The site on HPr, an archaeal phosphocarrier protein of the phosphotransferase system, poses a problem of mixed chemistry. Its mostly helical surface presents alanine, valine, isoleucine and leucine side chains among arginines and polar amides, so a binder has to cover the hydrocarbon without leaving the polar groups short of partners or water.

The target sequence is: MKTLKVKVSNRSGLHARPAAVFVQTARKFKSRITVRKLDKAADSKNILQLLALGVDMGDEIEIVAEGPDEEEAIAELGKLLTEVLPSIDK

The starting antibody Fv is: VH: EVQLVQSGAEVKKPGSSVKVSCKASGYTFSDSYISWVRQAPGQGLEWMGVILLISGNTNYAQKFQGRVTITADESTSTAYMELSSLRSEDTAVYYCARIPEDYDTVFDYWGQGTLVTVSS VL: NFMLTQPHSVSESPGKTVTISCTRSSGDFGWFMFQWYQQRPGSAPTTVIYENNKRPSGVPDRFSGSIDSSSNSASLTISGLKTEDEADYYCQSLDTSTRAFVFGGGTKLTVL

Computed backbone of the complex, before any changes:
Amino acid sequence: MKTLKVKVSNRSGLHARPAAVFVQTARKFKSRITVRKLDKAADSKNILQLLALGVDMGDEIEIVAEGPDEEEAIAELGKLLTEVLPSIDK
Amino acid sequence: EVQLVQSGAEVKKPGSSVKVSCKASGYTFSDSYISWVRQAPGQGLEWMGVILLISGNTNYAQKFQGRVTITADESTSTAYMELSSLRSEDTAVYYCARIPEDYDTVFDYWGQGTLVTVSS
Amino acid sequence: NFMLTQPHSVSESPGKTVTISCTRSSGDFGWFMFQWYQQRPGSAPTTVIYENNKRPSGVPDRFSGSIDSSSNSASLTISGLKTEDEADYYCQSLDTSTRAFVFGGGTKLTVL
């Protein structure tokens, strides 16, 4: 099991297009990947659950990956949140 | 096999409410979502709302916000759609449809439809 | 919400190929997953294409789907057209900004 805490810094958070990009990226991995915000959680591969989590800019989330590619999943999703999404969703 | 069986046709007066049931079988009810879609005579499909069964969260189309309530009873594997303040333009066939958890946003199984007629 | 625009009707002869378009209204939406449903008169819709180009079990391989991100559109193609394909066809997607499902207006396919 690998975890990463990230403060979301892109303008839209995990709504709309950024949420779609996040889900599609997560679906590349075999690992089970969960996004947590406070007491709530969402399956990162399920667009409806992720949108319902309500992650806004400035929110802290925890990504939990469990599976054969958990390290790669955390690395790529971490880069997505910290580098890619902030550059394309200003 | 997956089946969604809806309650029978209803005739309602303007200003009243209708509650349509959708009983699911052949799968684990809580592993899916139930959406409601209606179709007025000779018209296209119109999405009304969805319930995410694992959380109970709902989301409704803007047009129906304040008039529609979608609920579920896990113990009976039954979803419900209630539409209030009925008008003649609410005359339609009402469908429930399943969204499987692992296929994101596809309606993979549909109920047989329930005709609701609103007339004075 | 965005809109999904389909031609009102299309027609073609048996054995030929027809393509039904589904154009999403302007805007930059990242979610690019479309479904296609067939509805025969008096019946509930059934899925013929999901997630752009996948067929459920039992749907003939003459049904295919595609997307074109540059034109913000999806297409349903039916080759080897048969009279039994005469039906209404709806595209559908998700508006991630409102979490609303959106259906196209529907296309009546006539097989002459």

All structures and binding outcomes described here come from computational prediction, and none has been measured. Numbering is sequential along each chain and follows no antibody scheme. Binder residues are marked heavy or light, and unmarked residues belong to the target.

In the starting model, light W31, light L94, light T96, light F101 and heavy L52 cover the hydrophobic surface formed by A16, A20, V23, I47, L48 and L51. Heavy Y33 and heavy E101 hydrogen-bond to N46. Light D28 forms a salt bridge with R17, while heavy D104 and light E51 pair with R27. Each step is made on the current lead and compared with it, beginning with this design.

The first step is light T96M, in CDR-L3, where the threonine hydrogen-bonds to the backbone of A16 and lies against A16, I47 and L51. Predicted affinity falls. Methionine keeps the nonpolar contacts and reaches A20, but loses the hydrogen bond. A long, flexible chain may suit this spot less well than a compact one.

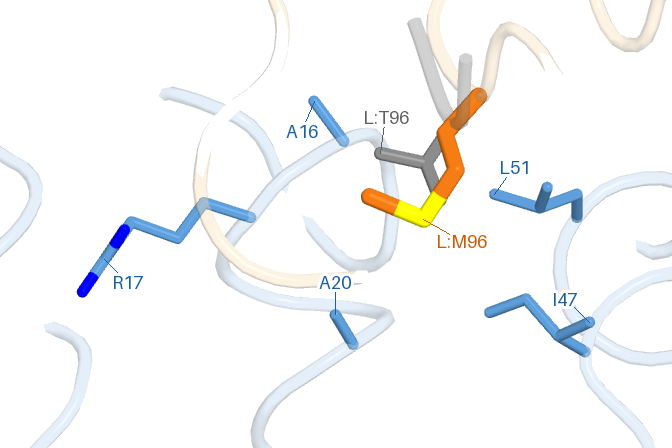
Light T96M is shown with A16, R17, A20, I47 and L51, with the old side chain in gray, the new one in orange and target residues in blue. Only one of the repeated predictions is pictured each time, with dashes for its possible hydrogen bonds; only those that persist from model to model count as bonds in the text.

Light S97F replaces the neighbouring serine, which only grazes A16. Computed binding stays about level, and the change is not kept. The ring does rest on A16, but covering so small a side chain apparently adds little.

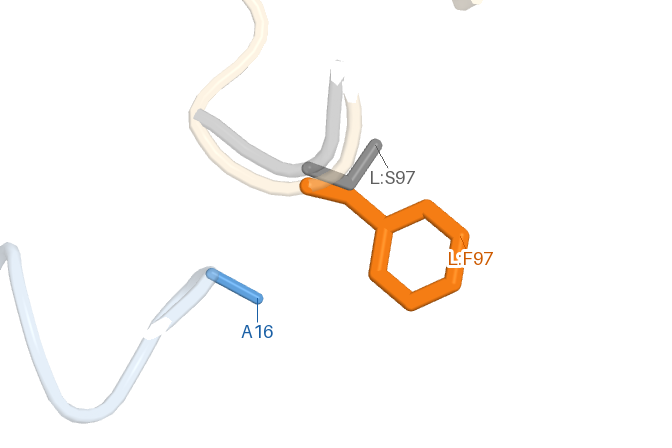
Light S97F is shown beside A16.

Heavy Y33D + light M33Y alters the first CDR of both chains. The tyrosine hydrogen-bonds to N46 and leans on L48, whereas the methionine just brushes R27. Predicted affinity is essentially unchanged, so the starting design remains the current lead. Heavy D33 retains only a faint contact with L48, and light Y33 skims Q24 and R27. Light W31 also shifts from A20, V23 and I47 toward R17 and V21, gaining a backbone hydrogen bond to Q24. Gains and losses may offset one another.

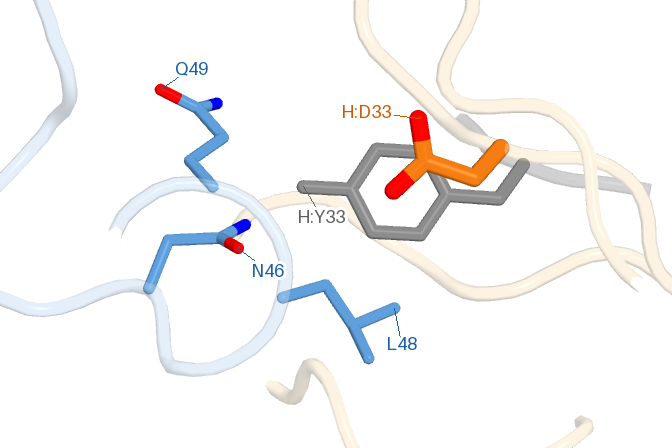
Heavy Y33D is shown with N46, L48 and Q49.

Heavy D102E lengthens an acidic CDR-H3 residue that has no stable contact with the target. The modelled interface improves, and this variant becomes the current lead. The glutamate makes no lasting contact either, so the contacts do not explain the gain.

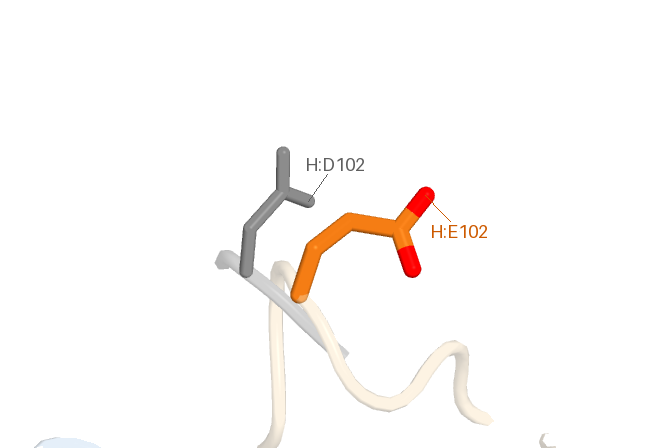
Heavy D102E is shown, with no target residue near enough to draw.

Light W31F + light L94H changes a tryptophan that covers A20, V23 and I47, and a leucine that sits against I47 and L48. Computed binding goes down sharply, and the Fv can no longer be placed reliably on the target. Shrinking one hydrophobic side chain while making the other more polar plausibly undoes the cover over I47, although the effects cannot be separated.

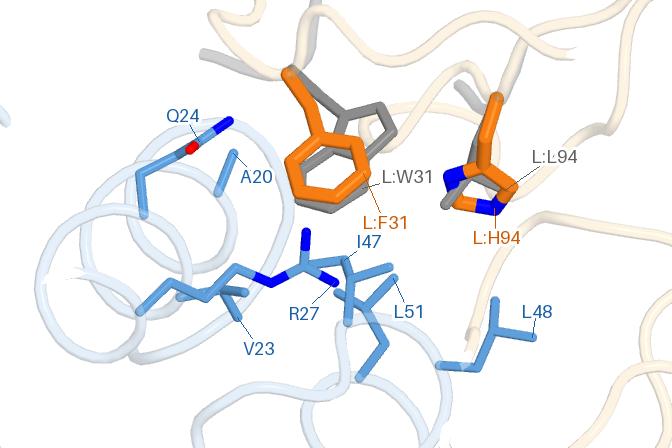
Light W31F + light L94H is shown with A20, V23, Q24, R27, I47, L48 and L51.

Heavy D108A removes a carboxylate at the base of CDR-H3 that does not steadily touch the target. The variant is predicted to bind worse. Alanine is likewise out of contact, leaving no direct explanation, though the aspartate may help hold the loop in shape.

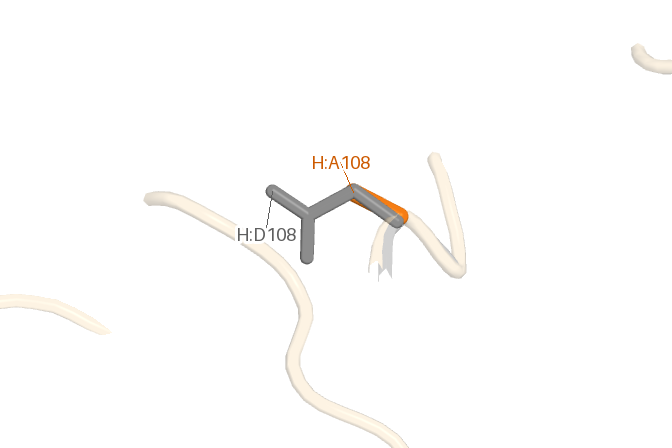
Heavy D108A is shown, with no target residue within drawing range.

In CDR-H2, heavy N57Y replaces an asparagine that rests against A52. The modelled interface is about as good as before, and the asparagine stays. Tyrosine meets the same alanine and finds no further partner, which suggests that its extra bulk goes unused.

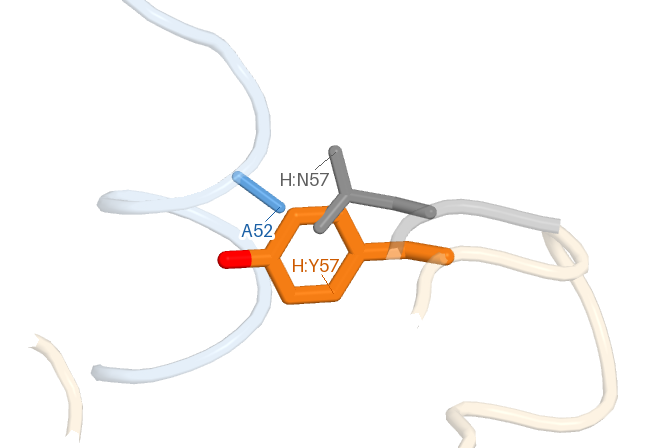
Heavy N57Y is shown next to A52.

Heavy L52V + heavy E101T shortens a leucine that contacts L48 and Q49, and a glutamate that hydrogen-bonds to Q49 and, through its backbone, to N46. Predicted affinity falls steeply. Valine loses steady contact with the target, threonine keeps only the backbone bond, and a hydrogen bond that heavy Y33 makes to Q49 in the current lead also disappears. The retreat from L48 and Q49 is a likely cause, but neither change is tested alone.

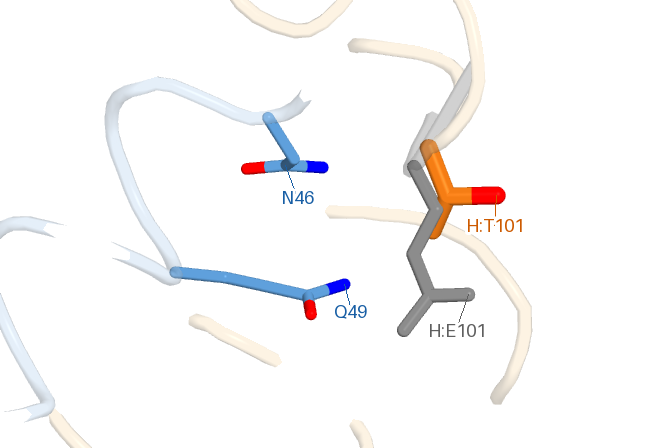
Heavy E101T is shown with N46 and Q49.

Light T96N + light S97N puts adjacent amides into CDR-L3. In the current lead, the threonine bonds to the A16 backbone through both its own backbone and its hydroxyl, and touches A16, I47 and L51; the serine scarcely reaches A16. The pair is predicted to bind far worse. No dependable model of the complex emerges, so new contacts cannot be read. One possibility is that an amide at light 96 is too polar for its hydrocarbon neighbours.

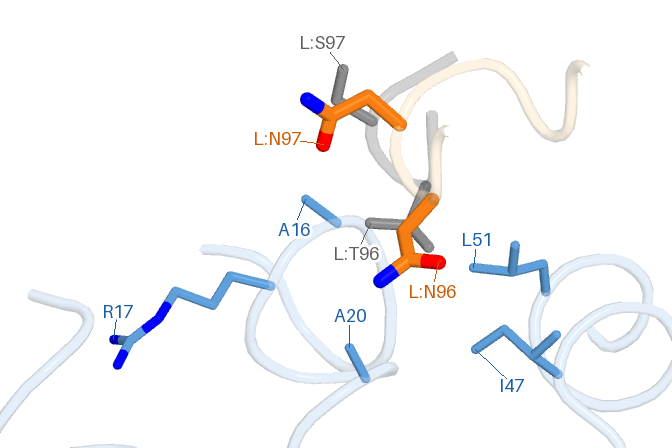
Light T96N + light S97N is shown with A16, R17, A20, I47 and L51.

Light T96L exchanges the same threonine, with its bonds to A16, for a larger aliphatic residue. The modelled interface deteriorates. Leucine touches A16 and I47 but gives up L51 and the hydrogen bonds. Light L94 also loses I47, although heavy D104 gains contact with L48. As with methionine, the side chain may be too long for the loop to seat well.

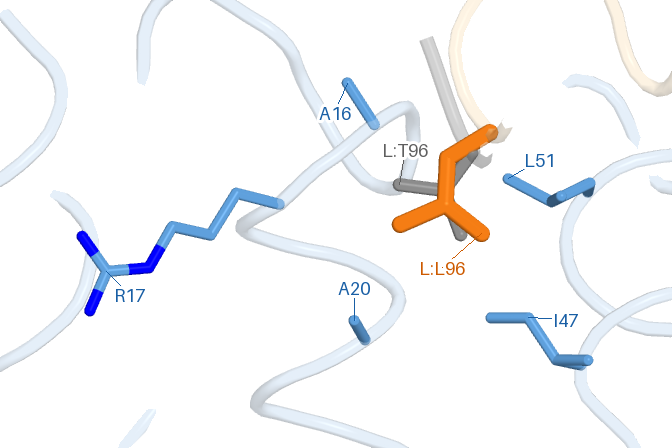
Light T96L is shown among A16, R17, A20, I47 and L51.

Light D28W + light F32Q alters CDR-L1 residues that, in the current lead, make only glancing contact with R17 and Q24 respectively. Computed binding goes down. The tryptophan lies against A16 and R17, while the glutamine has no steady partner. Losing a negative charge near R17, or an aromatic ring that supports the loop, could outweigh the added contact.

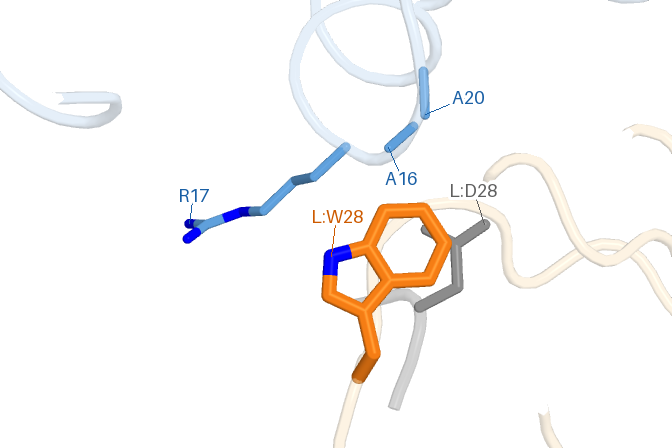
Light D28W is shown with A16, R17 and A20.

Light L94F enlarges the CDR-L3 leucine that meets I47 and L48. Predicted affinity rises, and the change joins heavy D102E in the current lead. Phenylalanine keeps those partners and extends to L51, which light T96 no longer touches. The broad, nonpolar ring probably covers this aliphatic cluster more completely than leucine can.

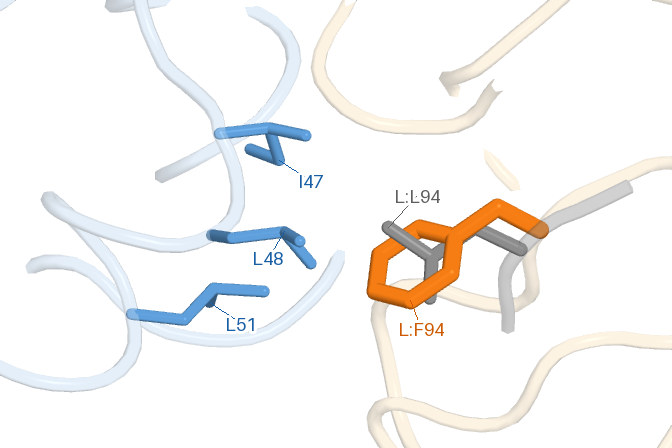
Light L94F is shown with I47, L48 and L51.

Heavy E101Y replaces the glutamate whose side chain bonds to Q49 and whose backbone bonds to N46. This design is predicted to bind worse. The backbone bond survives, but the ring merely rests on Q49, and heavy Y33 loses its own bond to that glutamine. In this setting, aromatic contact seems a poor substitute for the polar pairing.

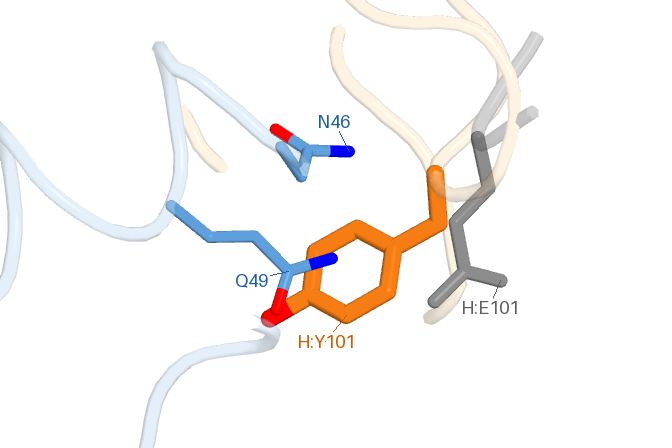
Heavy E101Y is shown beside N46 and Q49.

Heavy Y33H puts a smaller polar ring in place of the tyrosine, which hydrogen-bonds to N46 and Q49 and contacts L48. Computed binding hardly moves, and the current lead is retained. Histidine touches these residues only faintly, so the tyrosine's hydrogen bonds appear dispensable.

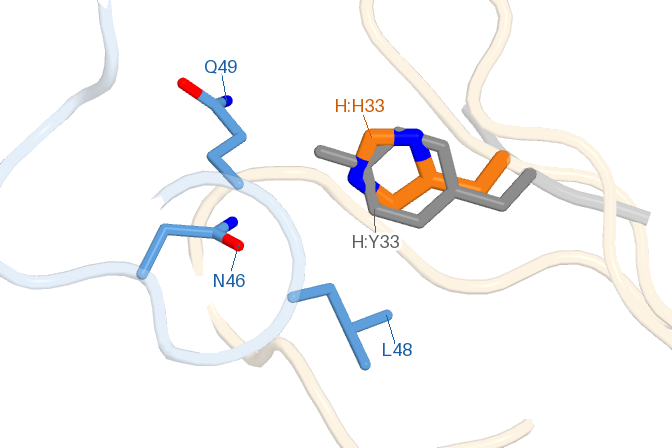
Heavy Y33H is shown with N46, L48 and Q49.

Heavy Y33L swaps that tyrosine, facing N46, L48 and Q49, for a purely aliphatic side chain. The modelled interface deteriorates markedly. Leucine keeps the contact with L48 and forms no hydrogen bonds. Since histidine loses the same bonds without penalty, the likelier problem is a branched, nonpolar group beside the amides of N46 and Q49.

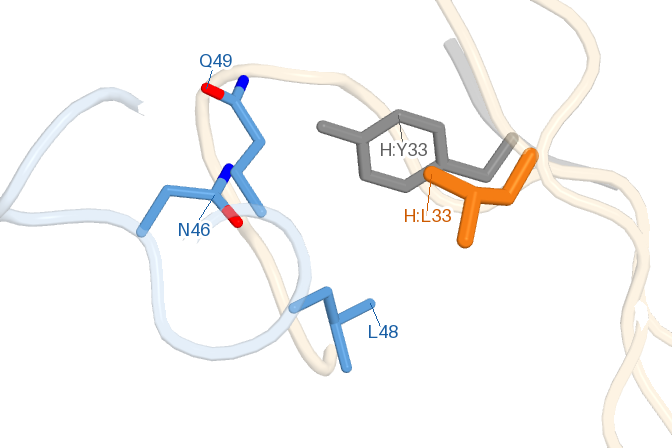
Heavy Y33L is shown near N46, L48 and Q49.

Light E51W replaces a CDR-L2 glutamate that only just reaches R27 in the current lead. Predicted affinity falls. The indole makes fuller contact with the arginine, but this may not repay the loss of a negative charge nearby.

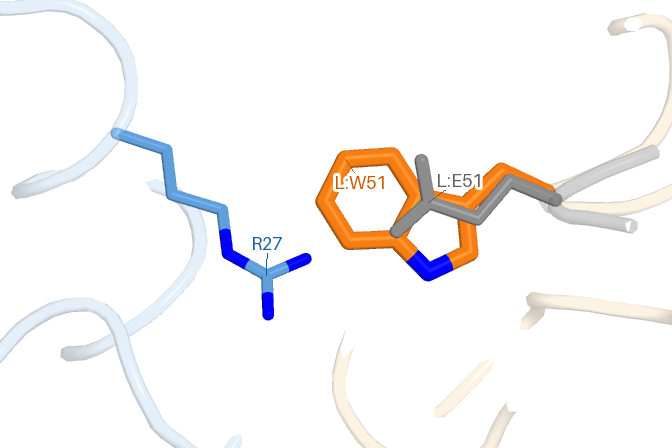
Light E51W is shown beside R27.

Heavy Y33D + light T96V replaces the tyrosine that meets N46, L48 and Q49, together with the threonine that bonds to the A16 backbone and touches A16 and I47. Computed binding goes up, and both changes enter the current lead. Valine, close to threonine in shape, holds A16 and I47 without the hydrogen bond, while the aspartate only grazes L48. Heavy L52 and heavy I54 now close on Q49 and light R99 reaches A52, as heavy E101 loses its bond to Q49. A compact nonpolar residue at light 96 and repacking around Q49 may both contribute, but neither change is isolated.

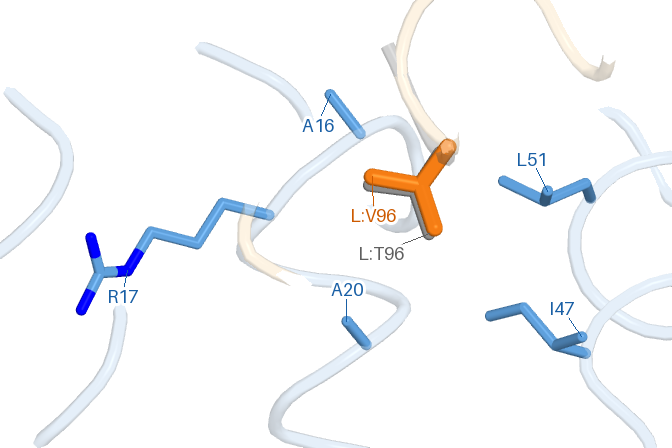
Light T96V is shown with A16, R17, A20, I47 and L51.

Light F94I exchanges the ring spanning I47, L48 and L51 for a smaller, β-branched side chain. The variant is predicted to bind much worse. Isoleucine keeps only a faint contact with L48, and CDR-H2 loses its hold on Q49 and A52, although light W31 gains Q24. The ring probably both covers the cluster and helps seat the rest of the Fv.

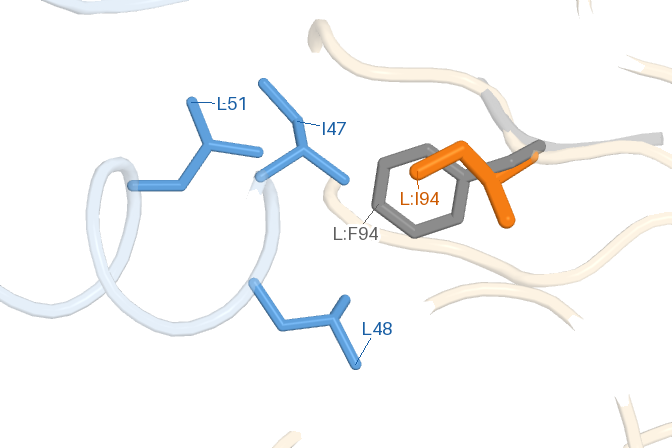
Light F94I is shown with I47, L48 and L51.

The best design overall carries heavy Y33D + heavy D102E + light L94F + light T96V. It is predicted to bind far better than the starting Fv, and its interface is modelled with confidence.

Its sequence is: VH: EVQLVQSGAEVKKPGSSVKVSCKASGYTFSDSDISWVRQAPGQGLEWMGVILLISGNTNYAQKFQGRVTITADESTSTAYMELSSLRSEDTAVYYCARIPEEYDTVFDYWGQGTLVTVSS VL: NFMLTQPHSVSESPGKTVTISCTRSSGDFGWFMFQWYQQRPGSAPTTVIYENNKRPSGVPDRFSGSIDSSSNSASLTISGLKTEDEADYYCQSFDVSTRAFVFGGGTKLTVL

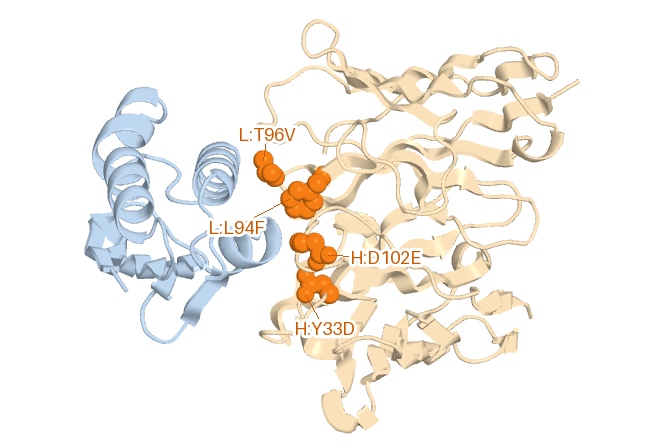
The final complex is shown with the target in pale blue, the binder in pale orange and the side chains that differ from the start as orange spheres.

Taken together, the predictions favor close nonpolar cover of I47, L48 and L51. Light 94 does best with phenylalanine, less well with leucine and poorly with isoleucine. Light 96 suits a compact, β-branched valine or threonine against A16 and I47, rather than a longer methionine or leucine. Light W31 extends the cover to A20 and V23, while heavy L52, heavy I99 and light F101 surround L48. Paired changes that bring histidine or asparagine into this patch are strongly disfavored.

Around the rim, the models favor acidic residues near the arginines: light D28 by R17, and heavy D104 and light E51 by R27. Heavy 33 accepts tyrosine, histidine or aspartate, but not leucine. Glutamate fares best of the residues tried at heavy 101, although it ends up near the like charge of D43, and heavy E102 and heavy D108 are preferred without any steady target contact. Extra aromatic rings at the rim are best avoided, since those tried bring no predicted gain.